# Fitting a nanobody to shikimate kinase

Near the C-terminus of a bacterial shikimate kinase, a strand, a short loop and a helix form a surface of mostly hydrophobic side chains, dotted with polar groups. That was the patch covered by the nanobody described here. Binding was never measured: every structure and outcome below came from a prediction model.

The target: MGGPPGPPRPAGGGFADARRLDRRRRLPHDAVMQLIFLYGPPASGKLTVARALAERTGFAVFHNHLIVDAVGAVFPFGSAPFVRLRESFWHETLVEAARADRSTIFTFAPEPTVTAGFAQRIQHAVNAEGGTVVFVRLTLADAIQDQRIAAADRAAFGKLRSLPLLHDLRSQFAAAEAAMPAARLTIDTGMVAPADAAQMIAASL

The starting nanobody: QVQLQESGGGLVQAGGSLRLSCAASGSSISTNIVGWYRQAPGKQREFVAISTLIRTTYAGSVKGRFTISRDNAKNTVYLQMNSLEPEDTAVYYCNVNDGKRMYWGQGTQVTVSA

Computed backbone of the complex, before any changes:
Amino acid sequence: MGGPPGPPRPAGGGFADARRLDRRRRLPHDAVMQLIFLYGPPASGKLTVARALAERTGFAVFHNHLIVDAVGAVFPFGSAPFVRLRESFWHETLVEAARADRSTIFTFAPEPTVTAGFAQRIQHAVNAEGGTVVFVRLTLADAIQDQRIAAADRAAFGKLRSLPLLHDLRSQFAAAEAAMPAARLTIDTGMVAPADAAQMIAASL
Amino acid sequence: QVQLQESGGGLVQAGGSLRLSCAASGSSISTNIVGWYRQAPGKQREFVAISTLIRTTYAGSVKGRFTISRDNAKNTVYLQMNSLEPEDTAVYYCNVNDGKRMYWGQGTQVTVSA
């Protein structure tokens, strides 16, 4: 059997055809690839807002726990290989999204196990591929965070299920958050519902 | 720090108009994202209008009836509300976002009677 013929025609229905069609349907102000770097503390509603924004924009959703869970199946949280692999997979996935002109919403929790400068390195790498990075900060009052972490769905927060542990780590989360690049906007998700937060973000793009 | 004070609310009959004002002090809002939100009793605040440096966007329920604007010389944001309906009854809040914080005013009551 001979090898396949040359590249398939655009109407062939392959995965490459879908990517070309996506480029032709971008919003006017989103003519270049955008990475929405949506970050905030635990329980700030990052994934819920990301999904609401994806419904409005058609952008892909890449929440950080997809990689954390994959690498965590083999390596303990915070171990050297865990940190290297987590950040490598995050980095390479986001760079390939930029190369493929595939606008993406990345959810992120700044915290001390992440290597310093990670967000800046992502920004530089996406910019090098012709994309832009929009940083969006979610916040909530400590009391509302406490209420959400105490709620029945403790599995949604992974290993951060203890109010005493949250309180011990809060200053470290704040320090990691302070090192993030300047945000386009900050949204208090204790006061703003996810659909309205998504509308604010979309309007700022 | 930005401080916001809304004014211009009140009671109006359906079909009427109101113009809300939001005076900002503490710093210039000329490059900030500004907006209007509203909250009916027992509900979360909901989006009404937002103005960025490049675009304005409205909630579907108010599009065509409400217009957000700003006067940078007066450091003030406006919401012109026309063709008011009873469903527009709420406390209206001005919002300014400088990237680091969301600032809110104390709100002004709008009541639309049938």
């Amino acid at each position: 059997m001979g090898g396949p013929p040359g590249p398939p025609r655009p109407a062939g229905g392959g995965f490459a055809d879908a990517r070309r069609l996506d480029r032709r349907r971008r919003l006017p102000h989103d003519a270049v690839m955008q990475l929405i770097f949506l970050y905030g503390p635990p329980a700030s509603g990052k994934l819920t807002v990301a999904r609401a924004l994806a419904e409005r924009t058609g952008f892909a959703v890449f929440h950080n726990h997809l990689i954390v869970d994959a690498v965590g199946a083999v390596f303990p949280f915070g171990s050297a290989p865990f940190v290297r692999l987590r950040e490598s997979f995050w980095h390479e996935t986001l760079v390939e999204a930029a190369r493929a002109d595939r606008s993406t919403i990345f959810t992120f929790a700044p915290e001390p196990t992440v290597t310093a400068g990670f967000a800046q390195r992502i920004q530089h790498a996406v910019n090098a591929e012709g994309g832009t990075v929009v940083f969006v900060r979610l916040t909530l009052a400590d009391a509302i965070q406490d209420q959400r972490i105490a709620a029945a769905d403790r599995a949604a927060f992974g290993k951060l299920r203890s109010l005493p542990l949250l309180h011990d780590l809060r200053s470290q989360f704040a320090a990691a958050e302070a090192a993030m690049p300047a945000a386009r906007l900050t949204i208090d998700t204790g006061m703003v519902a996810p659909a309205d937060a998504a509308q604010m973000i979309a309007a700022s793009l | 720090q930005v401080q916001l004070q809304e004014s211009g609310g009140g009671l109006v009959q359906a079909g009427g108009s109101l113009r809300l004002s939001c005076a900002a002090s503490g710093s210039s809002i000329s490059t900030n994202i500004v907006g209007w939100y509203r909250q009916a009793p027992g509900k979360q605040r909901e989006f009404v209008a937002i103005s960025t440096l490049i675009r304005t966007t409205y909630a579907g329920s108010v599009k065509g009836r409400f217009t957000i604007s700003r006067d940078n010389a007066k450091n003030t944001v406006y919401l012109q509300m026309n063709s008011l309906e009873p469903e527009d009854t709420a406390v209206y809040y001005c919002n300014v976002n400088d990237g680091k914080r969301m600032y809110w005013g104390q709100g002004t009551q709008v009541t639309v009677s049938a």

Residues are numbered sequentially along each chain, without an antibody numbering scheme. At the start, the binder's CDR3 loop lay along the target strand around Thr186, while CDR2 met the helix at Met200, Ala203 and Ser204. The binder's framework also took part, notably through Tyr37, Phe47 and Trp104. Each mutant was built on the best design so far, the running best, and compared with it.

## Leucine in place of Ile33, serine in place of Arg55

The predicted affinity conferred by these swaps roughly equalled that of the running best. Ile33, in CDR1, had only grazed the target, whereas leucine rested against its Leu185, Met200 and Ser204. Serine, meanwhile, gave up most of arginine's contact with target Ala203. A gain may have offset a loss, and neither swap was kept.

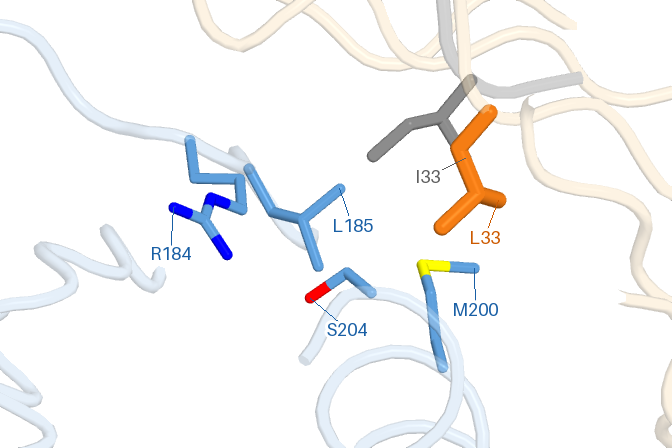
Leucine in place of Ile33 near target Arg184, Leu185, Met200 and Ser204, with the old side chain gray, the new one orange and target residues blue. Here and below, any dashes link polar atoms that lie close in one sampled model; a bond that most other predictions lack is treated as absent in the text.

## Aspartate in place of Met102

Aspartate at binder position 102 sent predicted binding far down. Methionine had nestled among target Thr186, Ile187, Asp188, Val192 and Met200, and the mutant could not be placed reliably. A short, charged side chain probably suited this greasy spot poorly, especially beside the like charge of Asp188.

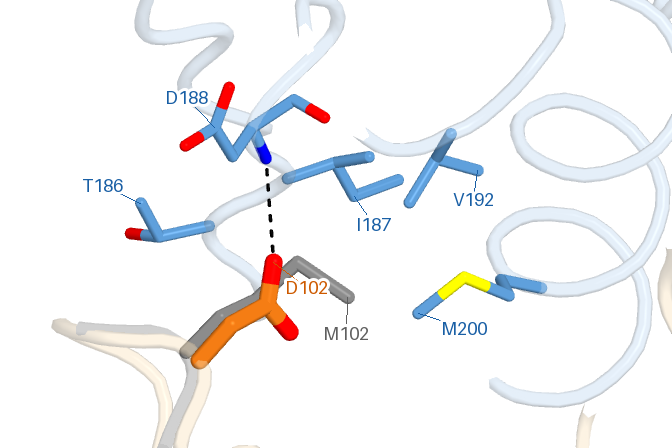
Aspartate in place of Met102, with target Thr186, Ile187, Asp188, Val192 and Met200.

## Serine in place of Arg55, aspartate in place of Asn97

Carrying these swaps, the modelled complex appeared less stable than the running best. Ser55 still touched target Ala203 and added a hydrogen bond to its backbone. Asp97 preserved asparagine's bond to the target's Thr186 backbone but lost contact with Leu185. The nanobody also shifted, moving its Tyr37 from target Met200 to Met191. The new charge may have been unwelcome, though neither swap was tested alone.

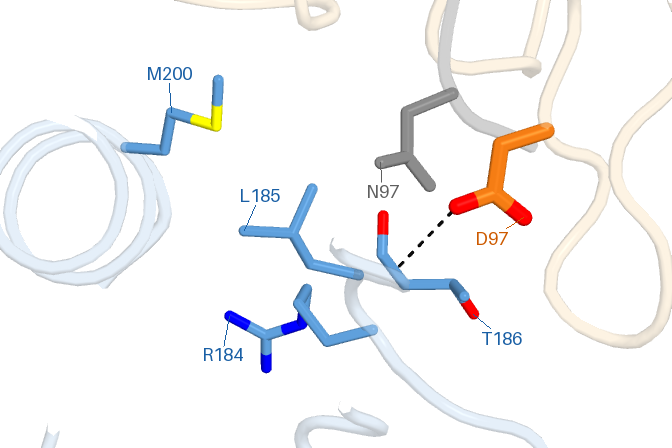
Aspartate in place of Asn97, with target Arg184, Leu185, Thr186 and Met200.

## Glutamine in place of Thr52

With glutamine here, the nanobody was predicted to bind much worse. Threonine had sat against target Ser204, and the mutant yielded no trustworthy arrangement. The longer side chain may have lacked room at the end of the helix.

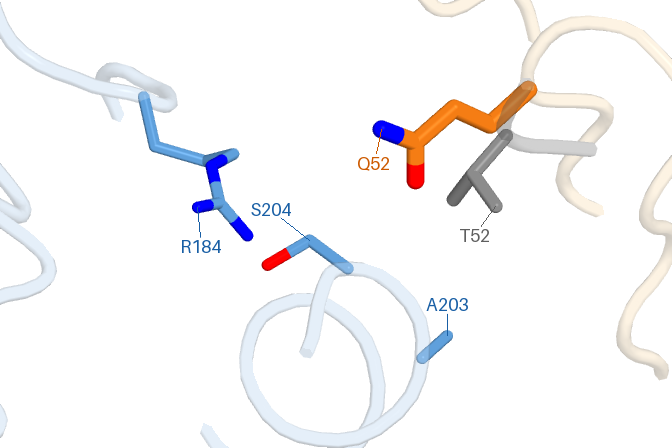
Glutamine in place of Thr52, with target Arg184, Ala203 and Ser204.

## Arginine in place of Ile54

Given this arginine, the model expected improved binding. Isoleucine had merely brushed Leu205, the target's last residue, while arginine hydrogen-bonded to its backbone. Nearby, binder Thr52 and Arg55 gained bonds to the backbone of target Ala203 and Ala202, respectively. A long, positive donor plausibly suited the exposed oxygens where the helix and chain ended. This mutant became the running best.

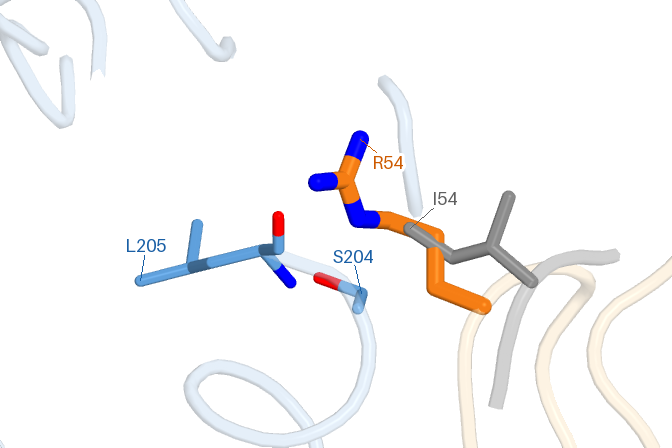
Arginine in place of Ile54, with target Ser204 and Leu205.

## Arginine in place of Lys100

The computed affinity with arginine at 100 about matched that of the running best, so lysine stayed. Both residues bonded to target Arg137 through their own backbone, which probably explained why the side chain mattered little.

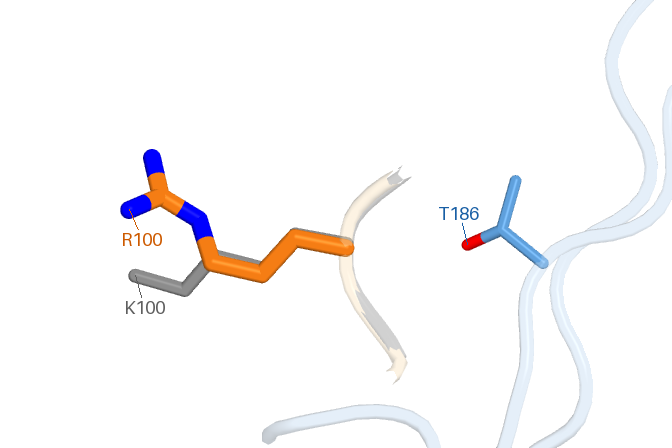
Arginine in place of Lys100, with target Thr186.

## Methionine in place of Arg55, leucine in place of Gly99

With this pair on the binder, predicted binding fell steeply. Arg55 had bonded to the backbone of target Ala202 and leaned on Ala203, while the backbone of Gly99 had bonded to target Thr186. No dependable complex emerged for the mutant. Methionine could not donate arginine's hydrogen bond, and leucine may have crowded the strand, so either could have contributed.

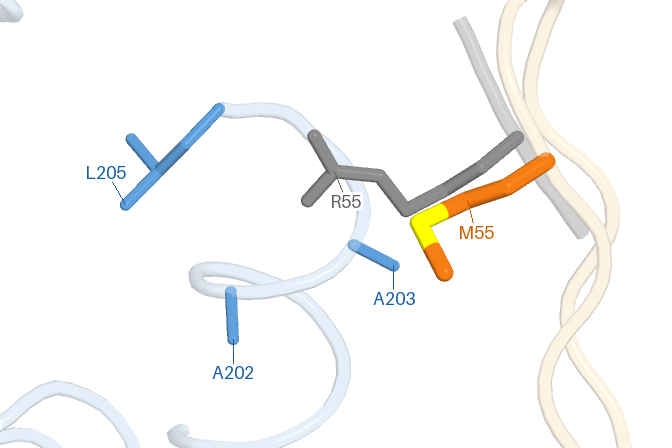
Methionine in place of Arg55, with target Ala202, Ala203 and Leu205.

## Phenylalanine in place of Tyr58, glycine in place of Arg101

The modelled complex carrying these swaps looked more stable than the running best, and both were carried forward. Before and after, position 58 only skimmed target Gln199, as position 101 did target Thr186. Binder Met102 even lost its contact with Thr186. The contacts did not explain the gain, and neither swap could be credited alone.

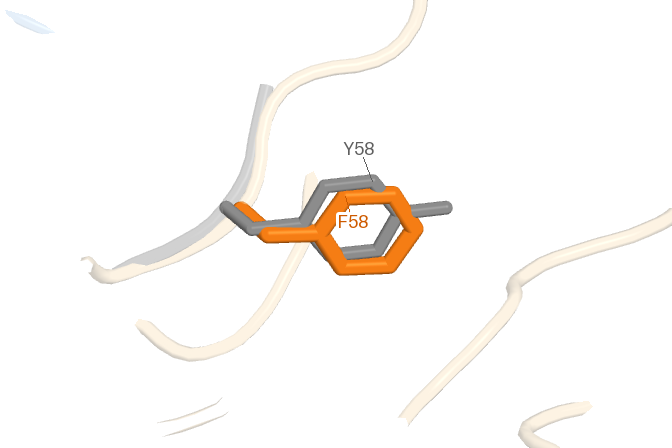
Phenylalanine in place of Tyr58, with no target residue near enough to draw.

## Valine in place of Ile50, serine in place of Thr52

Once given these smaller residues, the nanobody was expected to bind far worse. Ile50 had pressed on target Met200 and Ala203. Thr52 had touched target Ala203 and Ser204 and bonded to the Ala203 backbone. The model could not settle on a placement for the mutant. Each swap removed just one carbon, suggesting that a close fit mattered at one or both positions.

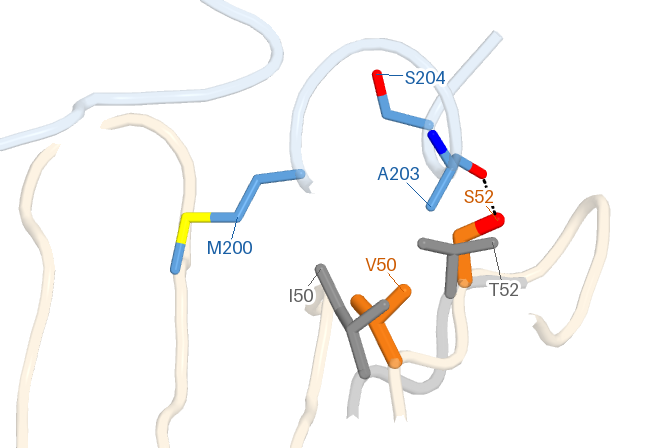
Valine in place of Ile50 and serine in place of Thr52, with target Met200, Ala203 and Ser204.

## Tyrosine in place of Thr57

Given tyrosine here, the model expected greatly diminished binding. Threonine had rested on target Gln199, and the mutant's position was too uncertain to read contacts from. The rigid ring may have been too bulky beside the helix.

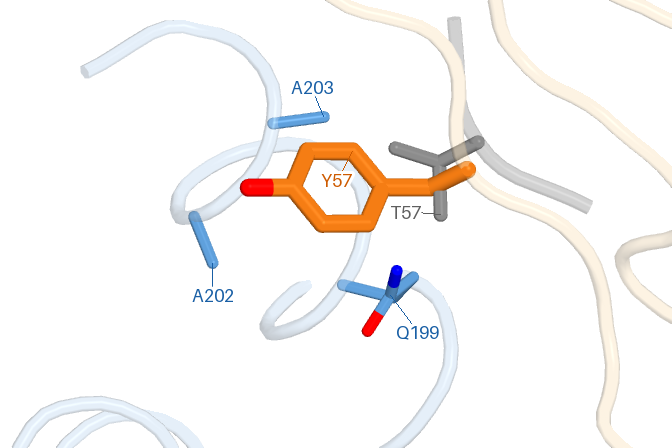
Tyrosine in place of Thr57, with target Gln199, Ala202 and Ala203.

## Isoleucine in place of Gly99

The predicted affinity conferred by isoleucine trailed far behind that of the running best. Glycine's backbone had bonded to target Thr186, but the mutant found no convincing fit. Together with the earlier leucine mutant, this suggested that the loop needed glycine's small size or its unusual backbone freedom.

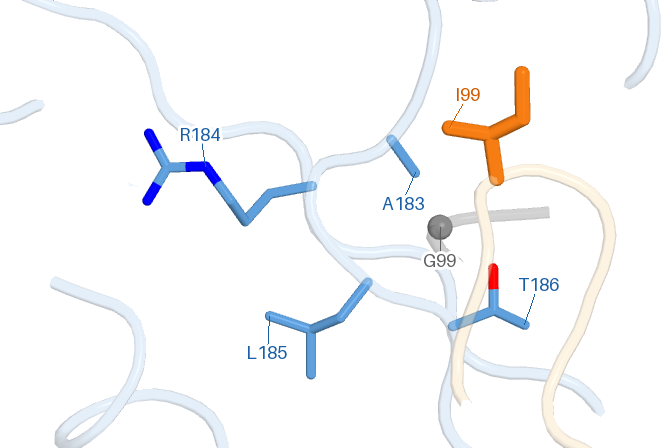
Isoleucine in place of Gly99, with target Ala183, Arg184, Leu185 and Thr186.

## Glutamate in place of Thr57, serine in place of Asn95

These swaps left predicted binding about flat and were not kept. Glutamate traded threonine's packing against target Gln199 for a hydrogen bond and reached Ala203, while serine lost asparagine's faint touch on target Met200. Elsewhere, binder Arg45 met target Met191, but binder Tyr37 and Met102 let go of target Met200 and Asp188, respectively. The changes may have cancelled out.

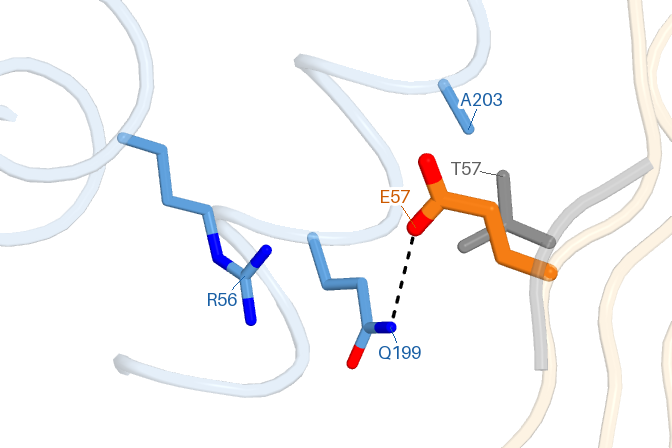
Glutamate in place of Thr57, with target Arg56, Gln199 and Ala203.

## Asparagine in place of Gly101

Carrying asparagine, the computed complex appeared less stable than the running best. Both residues made only glancing contact with target Thr186, and the backbone of binder Lys100 actually gained a bond to it. The contacts left the decline unexplained, though glycine may have eased the loop's turn.

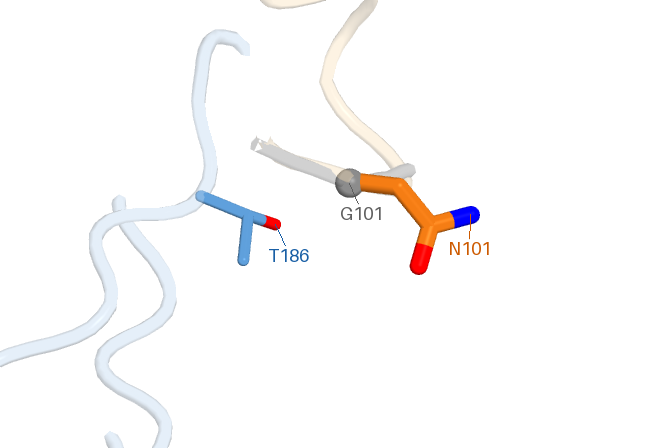
Asparagine in place of Gly101, with target Thr186.

## Serine in place of Lys100

With serine here, the nanobody was predicted to bind about as well as before, and lysine again stayed. The backbone bond to target Arg137 survived, and binder Gly99 gained a backbone-to-backbone bond with target Thr186. Neither length nor positive charge seemed necessary at position 100.

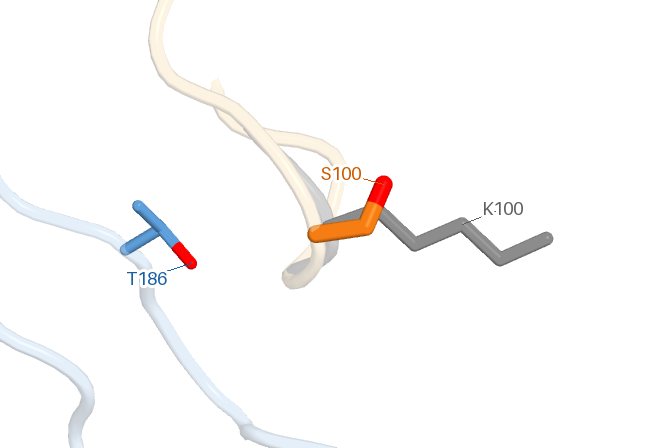
Serine in place of Lys100, with target Thr186.

## Aspartate in place of Thr57

Given aspartate, the model expected stronger binding, and the swap was kept. Aspartate retained threonine's packing against target Gln199 and added a hydrogen bond to it. The backbone of binder Phe58 also bonded to Gln199, although binder Tyr37 lost contact with target Met200. A short acceptor apparently suited the glutamine's amide. The longer glutamate had made the bond without that packing, albeit alongside another swap.

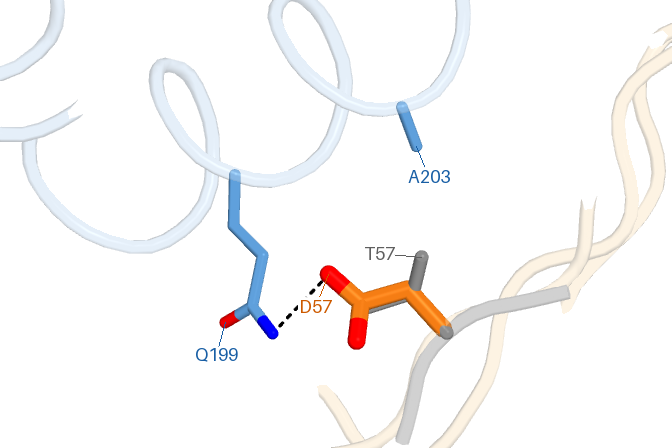
Aspartate in place of Thr57, with target Gln199 and Ala203.

## The final design

The overall best carried arginine in place of Ile54, aspartate in place of Thr57, phenylalanine in place of Tyr58 and glycine in place of Arg101. It was predicted to bind far better than the starting nanobody, with a confidently modelled interface. In this structure, binder Arg55 held the bond to the target's Leu205 backbone, leaving the lasting role of binder Arg54 uncertain.

The final sequence: QVQLQESGGGLVQAGGSLRLSCAASGSSISTNIVGWYRQAPGKQREFVAISTLRRTDFAGSVKGRFTISRDNAKNTVYLQMNSLEPEDTAVYYCNVNDGKGMYWGQGTQVTVSA

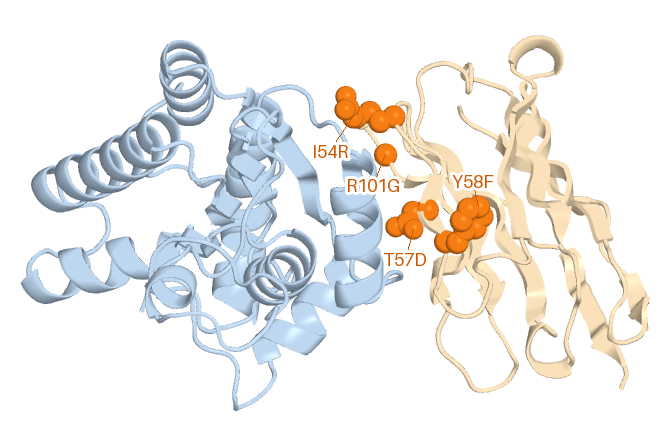
The whole final complex, with the target pale blue, the binder pale orange and the changed side chains as orange spheres.

## What this target wants from a binder

Along the target's strand, the predictions favored a long hydrophobic side chain at binder position 102, glycine at 99 and, more tentatively, neutral asparagine at 97. Glycine also beat asparagine at 101. Position 100 worked through its backbone and accepted lysine, arginine or serine.

Along the helix, they favored keeping binder Ile50 and Thr52 snug against the surface, with arginine at 54 near the target's chain end and a short acceptor, aspartate, at 57 facing target Gln199. Binder Arg55 supplied hydrogen bonds to the target's backbone but was never changed alone, and framework Phe47 lay against target Asp196 and Gln199 but was never varied.

The predictions argued against a negative charge at binder position 102, bulky residues at 52, 57 or 99, and trimming 50 and 52 together.